Sequential mutation of a nanobody against a NUDIX domain-containing protein from Corynebacterium ammoniagenes

The target is a NUDIX domain-containing protein from Corynebacterium ammoniagenes, and the sequence used may be one domain of it.

Target sequence: MKHRIVLAVIVRDDRVLLGHRAPTRAWYANCWDVIGGHIELGESSERALVRECHEELGITVQRYQPVPVTLSDAEIEPSAFPVTQWEGEIRNMAPEEHDALRWFGPEDLGQLHLADPVYVDWLQGLLKHFQG

Starting nanobody (VHH), 122 residues: DVQLVESGGGSVQAGGSLRLSCAASGRTSSINVMAWFRQAPGKEREFVVAIDLDNGRTSYADSVKGRFTISVDNAKDTVYLQMNSLKPEDTAVYYCAAQVYDPDTDSLLLYWGLGTQVTVSS

The two are predicted to dock like this:
């Protein structure tokens, strides 16, 4: 059974918001990850995007679009959405999942321990697209 | 650094009220959000309420809306949680949290208090 997840690529000023996974997490502890979560049964990927951003960051997304991504783990079925506009101030509302939130520029991504190494080139490409 | 000390916890019967306080010290001018979280035995820590110190906007978990009110003193170094119409399911250790935006690293960092016990008996 594949795990359906949503990925929220929050973009501001040529930077992406990543969350540092808490050291107590069972999987991928102590690495940086894209904001996201499970898509619930009967839930569309867009409703999951809206819900997860509200639950984890306290924001209401306003401008987003779907983009393709293939993750290293074949058991994960991702639905990814760059988010470029939202209402509200970002807050860490799920500290059990992430012990820090940080904005990274494209030059910083290759130095990070990321939950999936695919993210380096993928996020760099997305950030270049939004360079205005 | 920021240090947080909670107080005001205790035991009450269902329907009662309690008022929690959280005193912040250290570099308190760096705090942009104050929040309360809680953790019941055997459960994960969950969000209760936050207040943005720059604009006064609040956000409440659905389970506490209409019953809990967050407020802050004029100096913005003490936050309060007024808890009314308490239910047994509100029993938990309540933690104060302070969010600091660090412009040097472009990070949102959380600082935690040690927590205060709230027990609501039926």
């Amino acid at each position: 059974m594949k795990h359906r997840i949503v990925l929220a690529v929050i973009v501001r000023d040529d930077r992406v918001l990543l969350g540092h996974r808490a050291p107590t997490r069972a999987w991928y502890a102590n690495c940086w990850d894209v904001i996201g979560g499970h898509i619930e049964l009967g839930e569309s990927s867009e409703r999951a995007l809206v819900r997860e951003c509200h639950e984890e960051l306290g924001i209401t997304v306003q401008r987003y679009q779907p983009v393709p991504v293939t993750l290293s783990d074949a058991e994960i079925e991702p639905s990814a959405f760059p988010v470029t506009q939202w209402e509200g101030e970002i807050r860490n509302m799920a500290p059990e999942e992430h012990d820090a939130l940080r904005w990274f520029g494209p030059e910083d991504l290759g130095q990070l321990h990321l939950a999936d190494p695919v993210y380096v080139d993928w996020l760099q490409g997305l950030l270049k697209h939004f360079q205005g | 650094d920021v240090q947080l000390v909670e107080s005001g916890g205790g035991s009450v019967q269902a329907g009662g009220s309690l008022r929690l306080s959280c005193a912040a010290s250290g570099r308190t001018s760096s705090i942009n959000v104050m929040a309360w979280f809680r953790q019941a035995p055997g459960k994960e820590r969950e969000f209760v309420v936050a207040i943005d110190l720059d604009n006064g906007r609040t956000s409440y978990a659905d389970s506490v809306k209409g019953r809990f009110t967050i407020s802050v003193d004029n100096a913005k170094d003490t936050v309060y949680l007024q808890m009314n119409s308490l239910k047994p399911e509100d029993t938990a250790v309540y933690y104060c949290a302070a969010q600091v935006y660090d412009p040097d690293t472009d990070s949102l960092l959380l600082y935690w208090g040690l927590g205060t016990q709230v027990t609501v008996s039926s």

Residues are numbered sequentially along each chain as shown, so the nanobody positions do not follow a standard antibody scheme. Every structure here is a computer model, and each mutation is judged from the modelled complex rather than from a binding measurement.

The site on the target combines a strand (D99 to W103), a neighbouring loop (E89 to E96), two arginines on another strand (R12 and R15), and the outlying residues T24 and H54. It offers greasy surface at I90, M93, P95, L101 and W103, and positive charge at R12, R15, R91 and R102. In the starting nanobody, CDR3 does most of the work. D106 forms salt bridges with target R12 and R15, L108 packs on I90 and L101, and L110 packs on N92 and P95. The backbones of D106 and L108 also hydrogen-bond to those of W103 and L101. V33 in CDR1 packs on R91, while framework residues F37, R45, F47 and W112 line the P95 side. Each round below tests one mutation on the template, meaning the best design so far.

The first round tests N32G, in CDR1. N32G — call: better, as a prediction, and G32 enters the template. N32 has no steady contact with the target, and G32 only grazes R91. Elsewhere, the binder's D52 now packs on M93, while D54 comes close to E89, which carries the same charge. The likeliest reading is that a smaller residue lets the neighbouring loops settle more favourably, since G32 itself adds little.

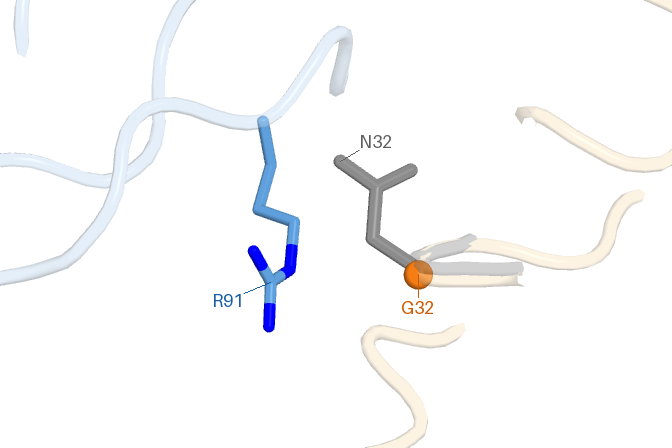
Close-up of N32G near target R91, with the old side chain gray, the new one orange, the target's residues blue, and the old binder laid onto the new pose. Each close-up shows one of several predicted models, with close polar atoms joined by dashes; some don't hold up in repeat predictions, and the text doesn't count them.

The next mutation is L110F, near the end of CDR3. As a result of L110F, predicted affinity toward the target is gained, and F110 is carried forward. L110 packs on P95 and D99 and shares a backbone-to-backbone hydrogen bond with D99. F110 keeps only the P95 packing. Framework E44 gains contact with T24, F37 loses its contact with E96, and D54 no longer sits close to E89. A broad aromatic ring probably suits the proline surface, although the shifts elsewhere may contribute.

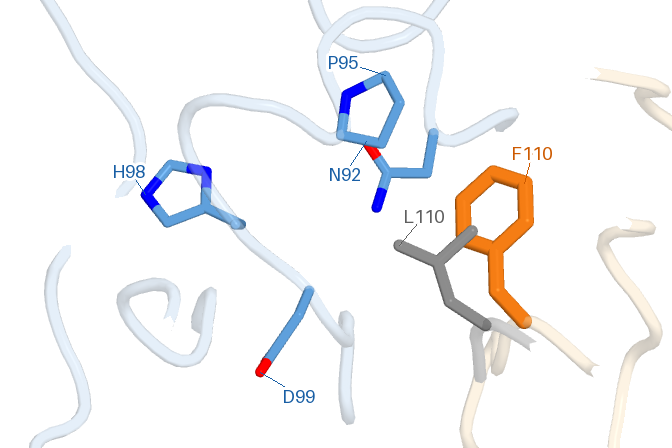
Close-up of L110F with target residues N92, P95, H98 and D99.

L108M alters the CDR3 residue that packs between I90 and L101. L108M appears detrimental to binding in the model, so L108 stays. M108 keeps the backbone hydrogen bond with L101 and still packs on that residue, but it loses I90. The longer, more flexible methionine seems to fill this greasy spot less well than leucine.

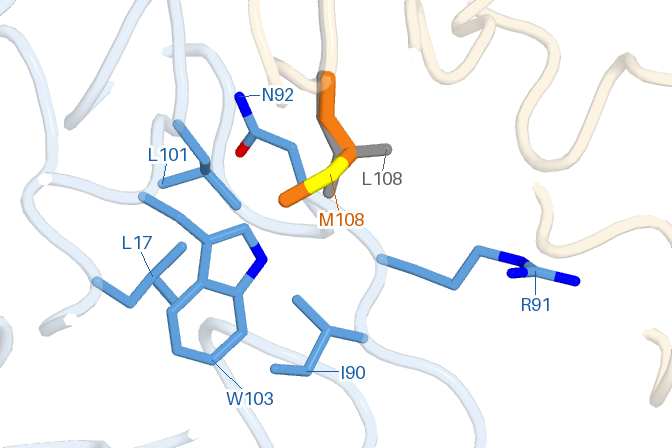
Close-up of L108M with target residues L17, I90, R91, N92, L101 and W103.

One position earlier in the same loop, S107W replaces a small polar residue with the largest side chain. Grafting S107W onto the template loosens its predicted grip on the target by a large margin, and the mutation is dropped. S107 hydrogen-bonds to R102 and packs against it. With W107 the model does not settle on a trustworthy placement, so its contacts cannot be read. The bulk of tryptophan is a plausible cause.

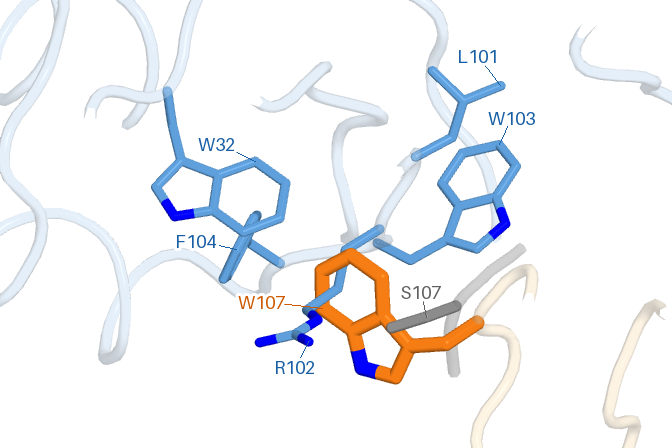
Close-up of S107W, laid onto the earlier design's pose, with target residues W32, L101, R102, W103 and F104.

G32R returns to CDR1 and puts a long, positively charged side chain where the template has glycine. If one had to sum up G32R in a word, it would be worse, by prediction, and G32 is kept. G32 barely meets R91, whereas R32 packs against it with a matching positive charge. R57 in CDR2 also loses its packing on H54. Repulsion between the two arginines probably outweighs the added contact.

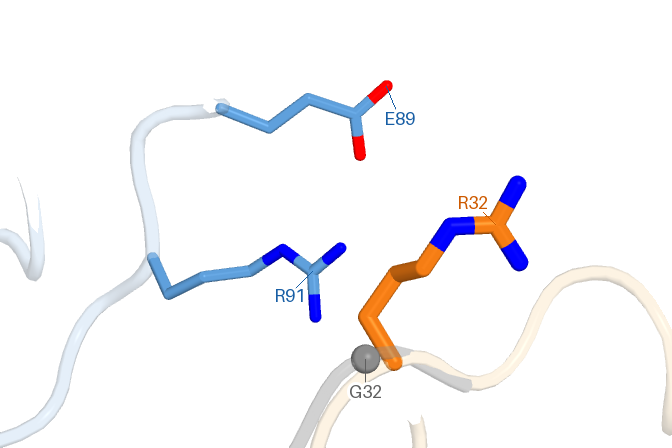
Close-up of G32R with target residues E89 and R91.

A50V enlarges a small greasy residue in CDR2. So, the A50V variant versus the template: the variant is predicted to bind tighter, and V50 joins the template. A50 only brushes M93, while V50 packs on both M93 and P95. The slightly larger side chain appears to cover greasy target surface that alanine leaves largely untouched.

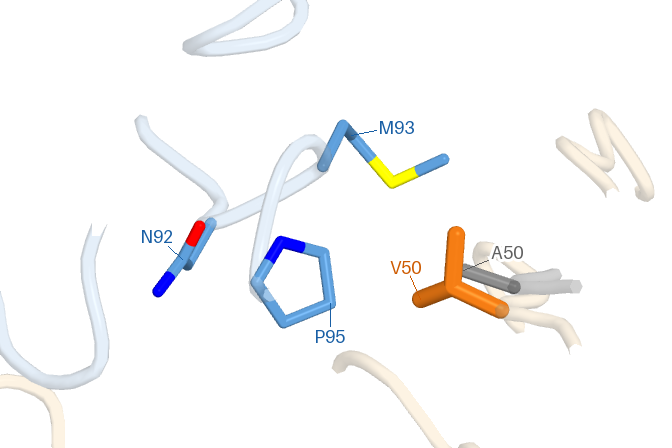
Close-up of A50V with target residues N92, M93 and P95.

T105E introduces a negative charge in CDR3. T105E — call: no difference in predicted binding, so T105 remains. T105 touches R102 only lightly, and E105 forms a salt bridge with it. The opposite charges pair as expected, yet the prediction does not reward them. One possible reason is that the pairing costs both side chains their contact with water.

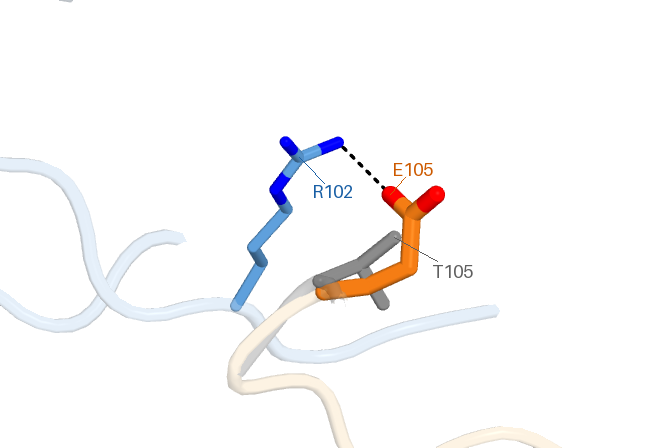
Close-up of T105E with target residue R102.

S59G trims a side chain at the edge of CDR2. As a result of S59G, predicted affinity toward the target is neither gained nor lost, and S59 is retained. S59 has only a faint contact with M93, and G59 has no steady contact at all. With so little at stake at this position, removing the side chain would be expected to matter little.

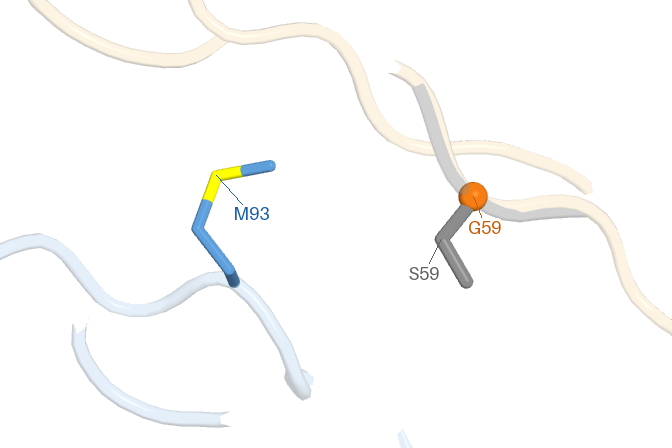
Close-up of S59G with target residue M93.

L108W revisits the leucine between I90 and L101, this time with a large aromatic ring. L108W appears detrimental to predicted binding, and L108 stays in place. W108 gains local contacts: it packs on L17, I90, L101 and W103, its side chain hydrogen-bonds to the backbone of I90, and the backbone pairing with L101 survives. Elsewhere, however, D106 loses its salt bridges with R12 and R15, and Q99 loses its packing on R91. The extra bulk probably displaces these neighbours, at a cost greater than the local gain.

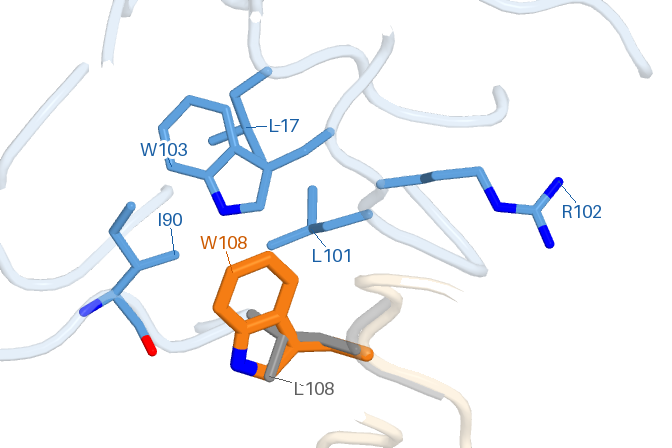
Close-up of L108W with target residues L17, I90, L101, R102 and W103.

D54N removes a negative charge from CDR2. Grafting D54N onto the template leaves its predicted grip on the target unchanged, so D54 is kept. D54 forms a salt bridge with R91, and N54 merely grazes that arginine. The prediction seems to place little value on this charge pair, perhaps because it lies in a water-exposed part of the interface.

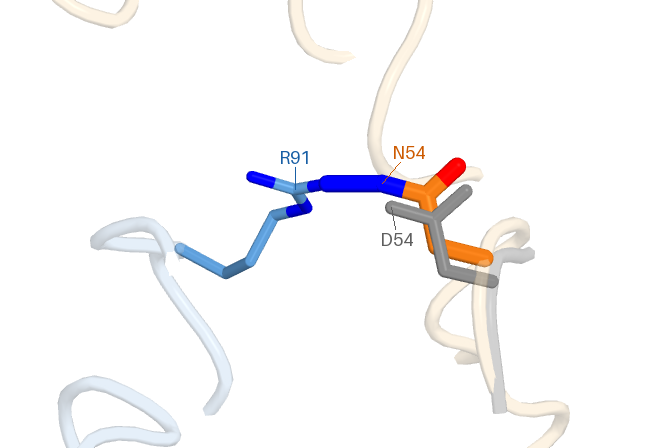
Close-up of D54N with target residue R91.

F110T swaps the CDR3 phenylalanine for a small polar residue. If one had to sum up F110T in a word, it would be worse, again by prediction, and F110 stays. F110 packs on N92 and P95. T110 gives up both and instead packs on D99, with hydrogen bonds to that residue's backbone from its own backbone and side chain. Q99 also exchanges its packing on R91 and its bond to the N92 backbone for a bond to the N92 side chain, F37 touches E96, and D54 again nears the like-charged E89. The new hydrogen bonds apparently do not make up for the lost greasy packing.

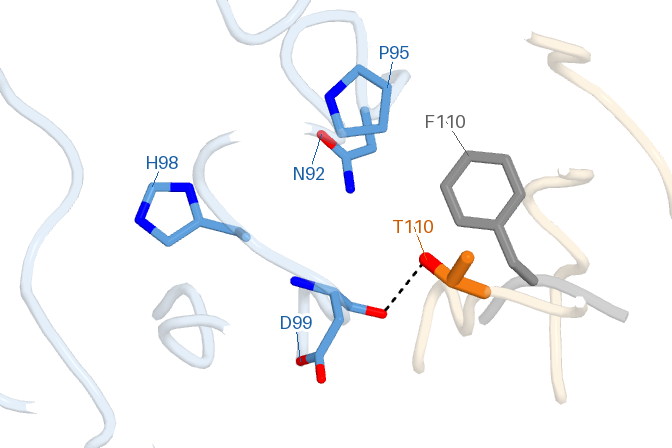
Close-up of F110T with target residues N92, P95, H98 and D99.

D54L puts a greasy side chain opposite R91. So, the D54L variant versus the template: they are predicted to bind the same, and D54 remains. As with asparagine, the salt bridge disappears and only a light touch on R91 is left. Two quite different side chains of moderate size are thus tolerated here, which suggests that the charge is not essential.

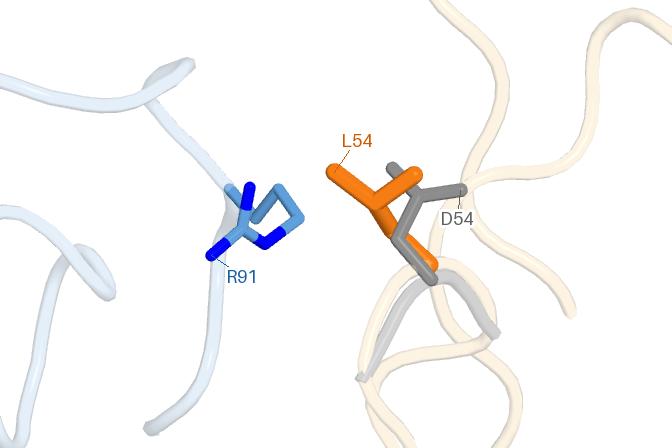
Close-up of D54L with target residue R91.

D52N neutralises the other CDR2 aspartate. D52N — call: better, as a prediction, and N52 enters the template. D52 forms a salt bridge with R91 and packs on M93, whereas N52 keeps only the M93 packing. R57 also loses a hydrogen bond to the backbone of H54. The contacts do not explain the gain, since they record only losses.

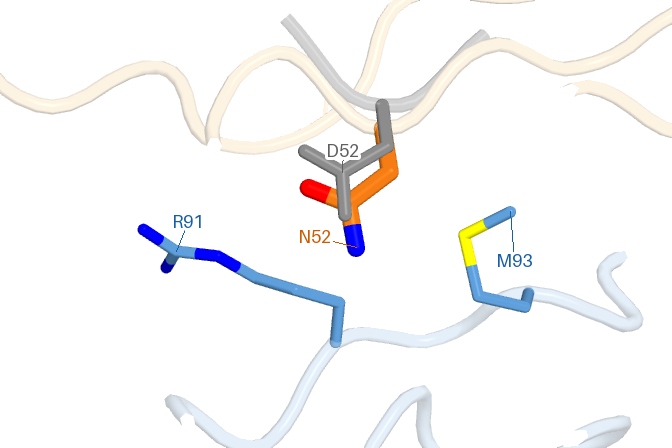
Close-up of D52N with target residues R91 and M93.

S107A strips the hydroxyl group from the CDR3 serine. As a result of S107A, predicted affinity toward the target is neither gained nor lost, and S107 is kept. A107 loses the hydrogen bond to R102 but still packs on it, while the backbone of neighbouring T105 gains a hydrogen bond to the same arginine. That replacement may offset the loss.

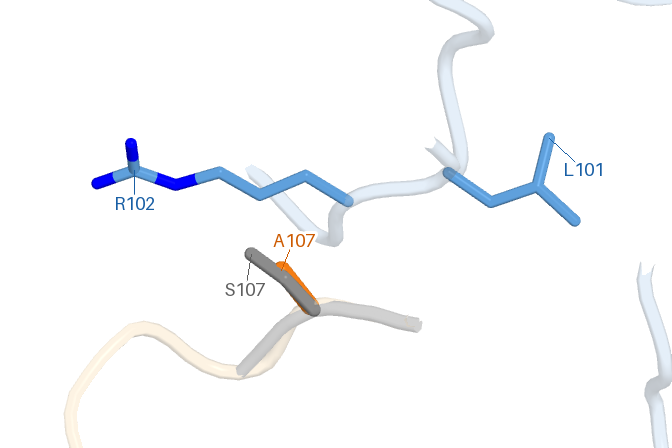
Close-up of S107A with target residues L101 and R102.

D54W places a large aromatic ring opposite R91. D54W appears strongly detrimental to predicted binding, and D54 stays. W54 packs on R91 in place of the salt bridge, and R57 loses its packing on H54. Because asparagine and leucine also give up the salt bridge without penalty, the size of tryptophan is the likelier problem.

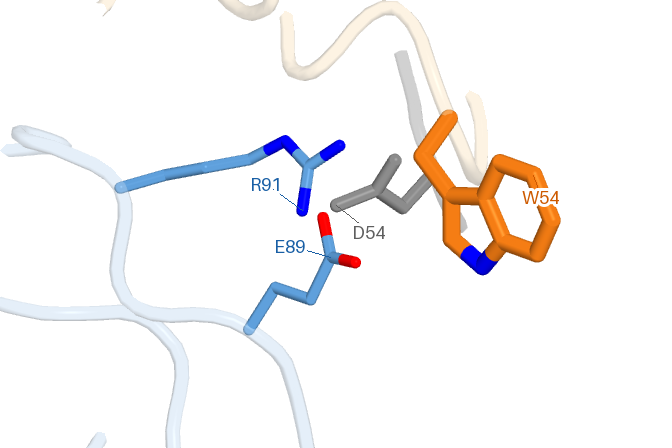
Close-up of D54W with target residues E89 and R91.

V50A returns CDR2 position 50 to alanine. Grafting V50A onto the template loosens its predicted grip on the target, so V50 is retained. V50 packs on M93 and P95, and A50 barely reaches M93. V33 picks up a contact with M93, but this seems not to compensate for the lost greasy surface.

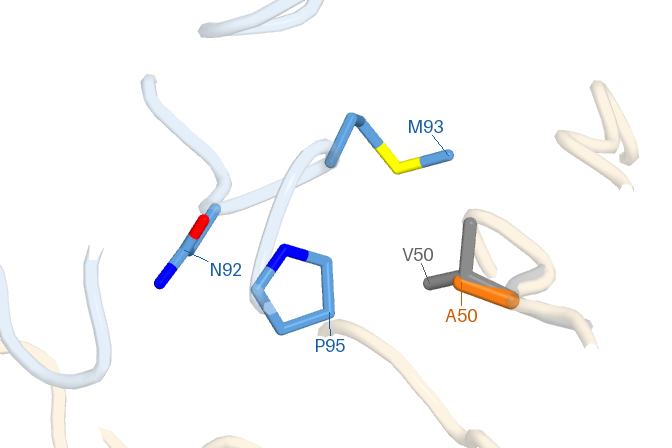
Close-up of V50A with target residues N92, M93 and P95.

The best design overall carries N32G, L110F, A50V and D52N, and is predicted to bind far better than the starting nanobody.

Best design: DVQLVESGGGSVQAGGSLRLSCAASGRTSSIGVMAWFRQAPGKEREFVVVINLDNGRTSYADSVKGRFTISVDNAKDTVYLQMNSLKPEDTAVYYCAAQVYDPDTDSLLFYWGLGTQVTVSS

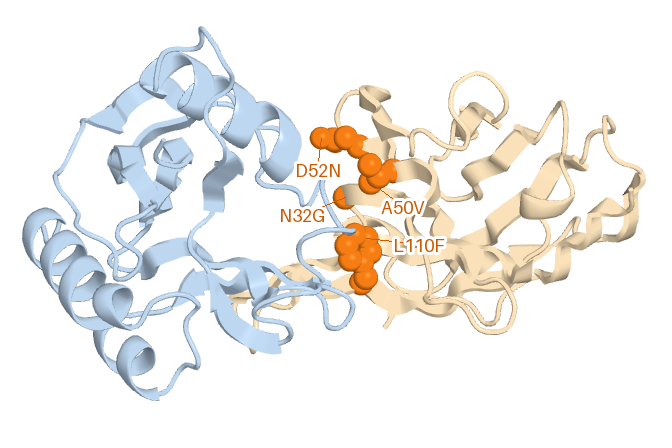
The whole complex of the best design, with the target pale blue, the binder pale orange, and the side chains that differ from the start shown as orange spheres.

Taken together, the predictions favor a binder that covers the target's greasy patches with side chains of fitting size. Position 108 calls for leucine against I90 and L101: methionine reaches less, and tryptophan comes with the loss of contacts nearby. Position 110 calls for a broad greasy side chain against N92 and P95, with phenylalanine ahead of leucine and threonine a poor substitute. Position 50 favors valine over alanine, in both directions of the swap, for its packing on M93 and P95.

Charge needs more care. D106 faces R12 and R15, and keeping its negative charge looks sensible, although no mutation tests it directly. Near R91, a positive charge at position 32 is best avoided, and glycine is favored there over asparagine or arginine. Salt bridges with R91 or R102 do not by themselves improve the prediction: position 54 tolerates losing one, position 105 gains nothing from adding one, and position 52 does better without one, for reasons the contacts leave open.

Finally, the predictions favor keeping positions 54 and 107 modest in size. Position 54 accepts aspartate, asparagine or leucine, and position 107 accepts serine or alanine, but tryptophan is strongly disfavored at both. Position 59 appears free to vary, at least between serine and glycine.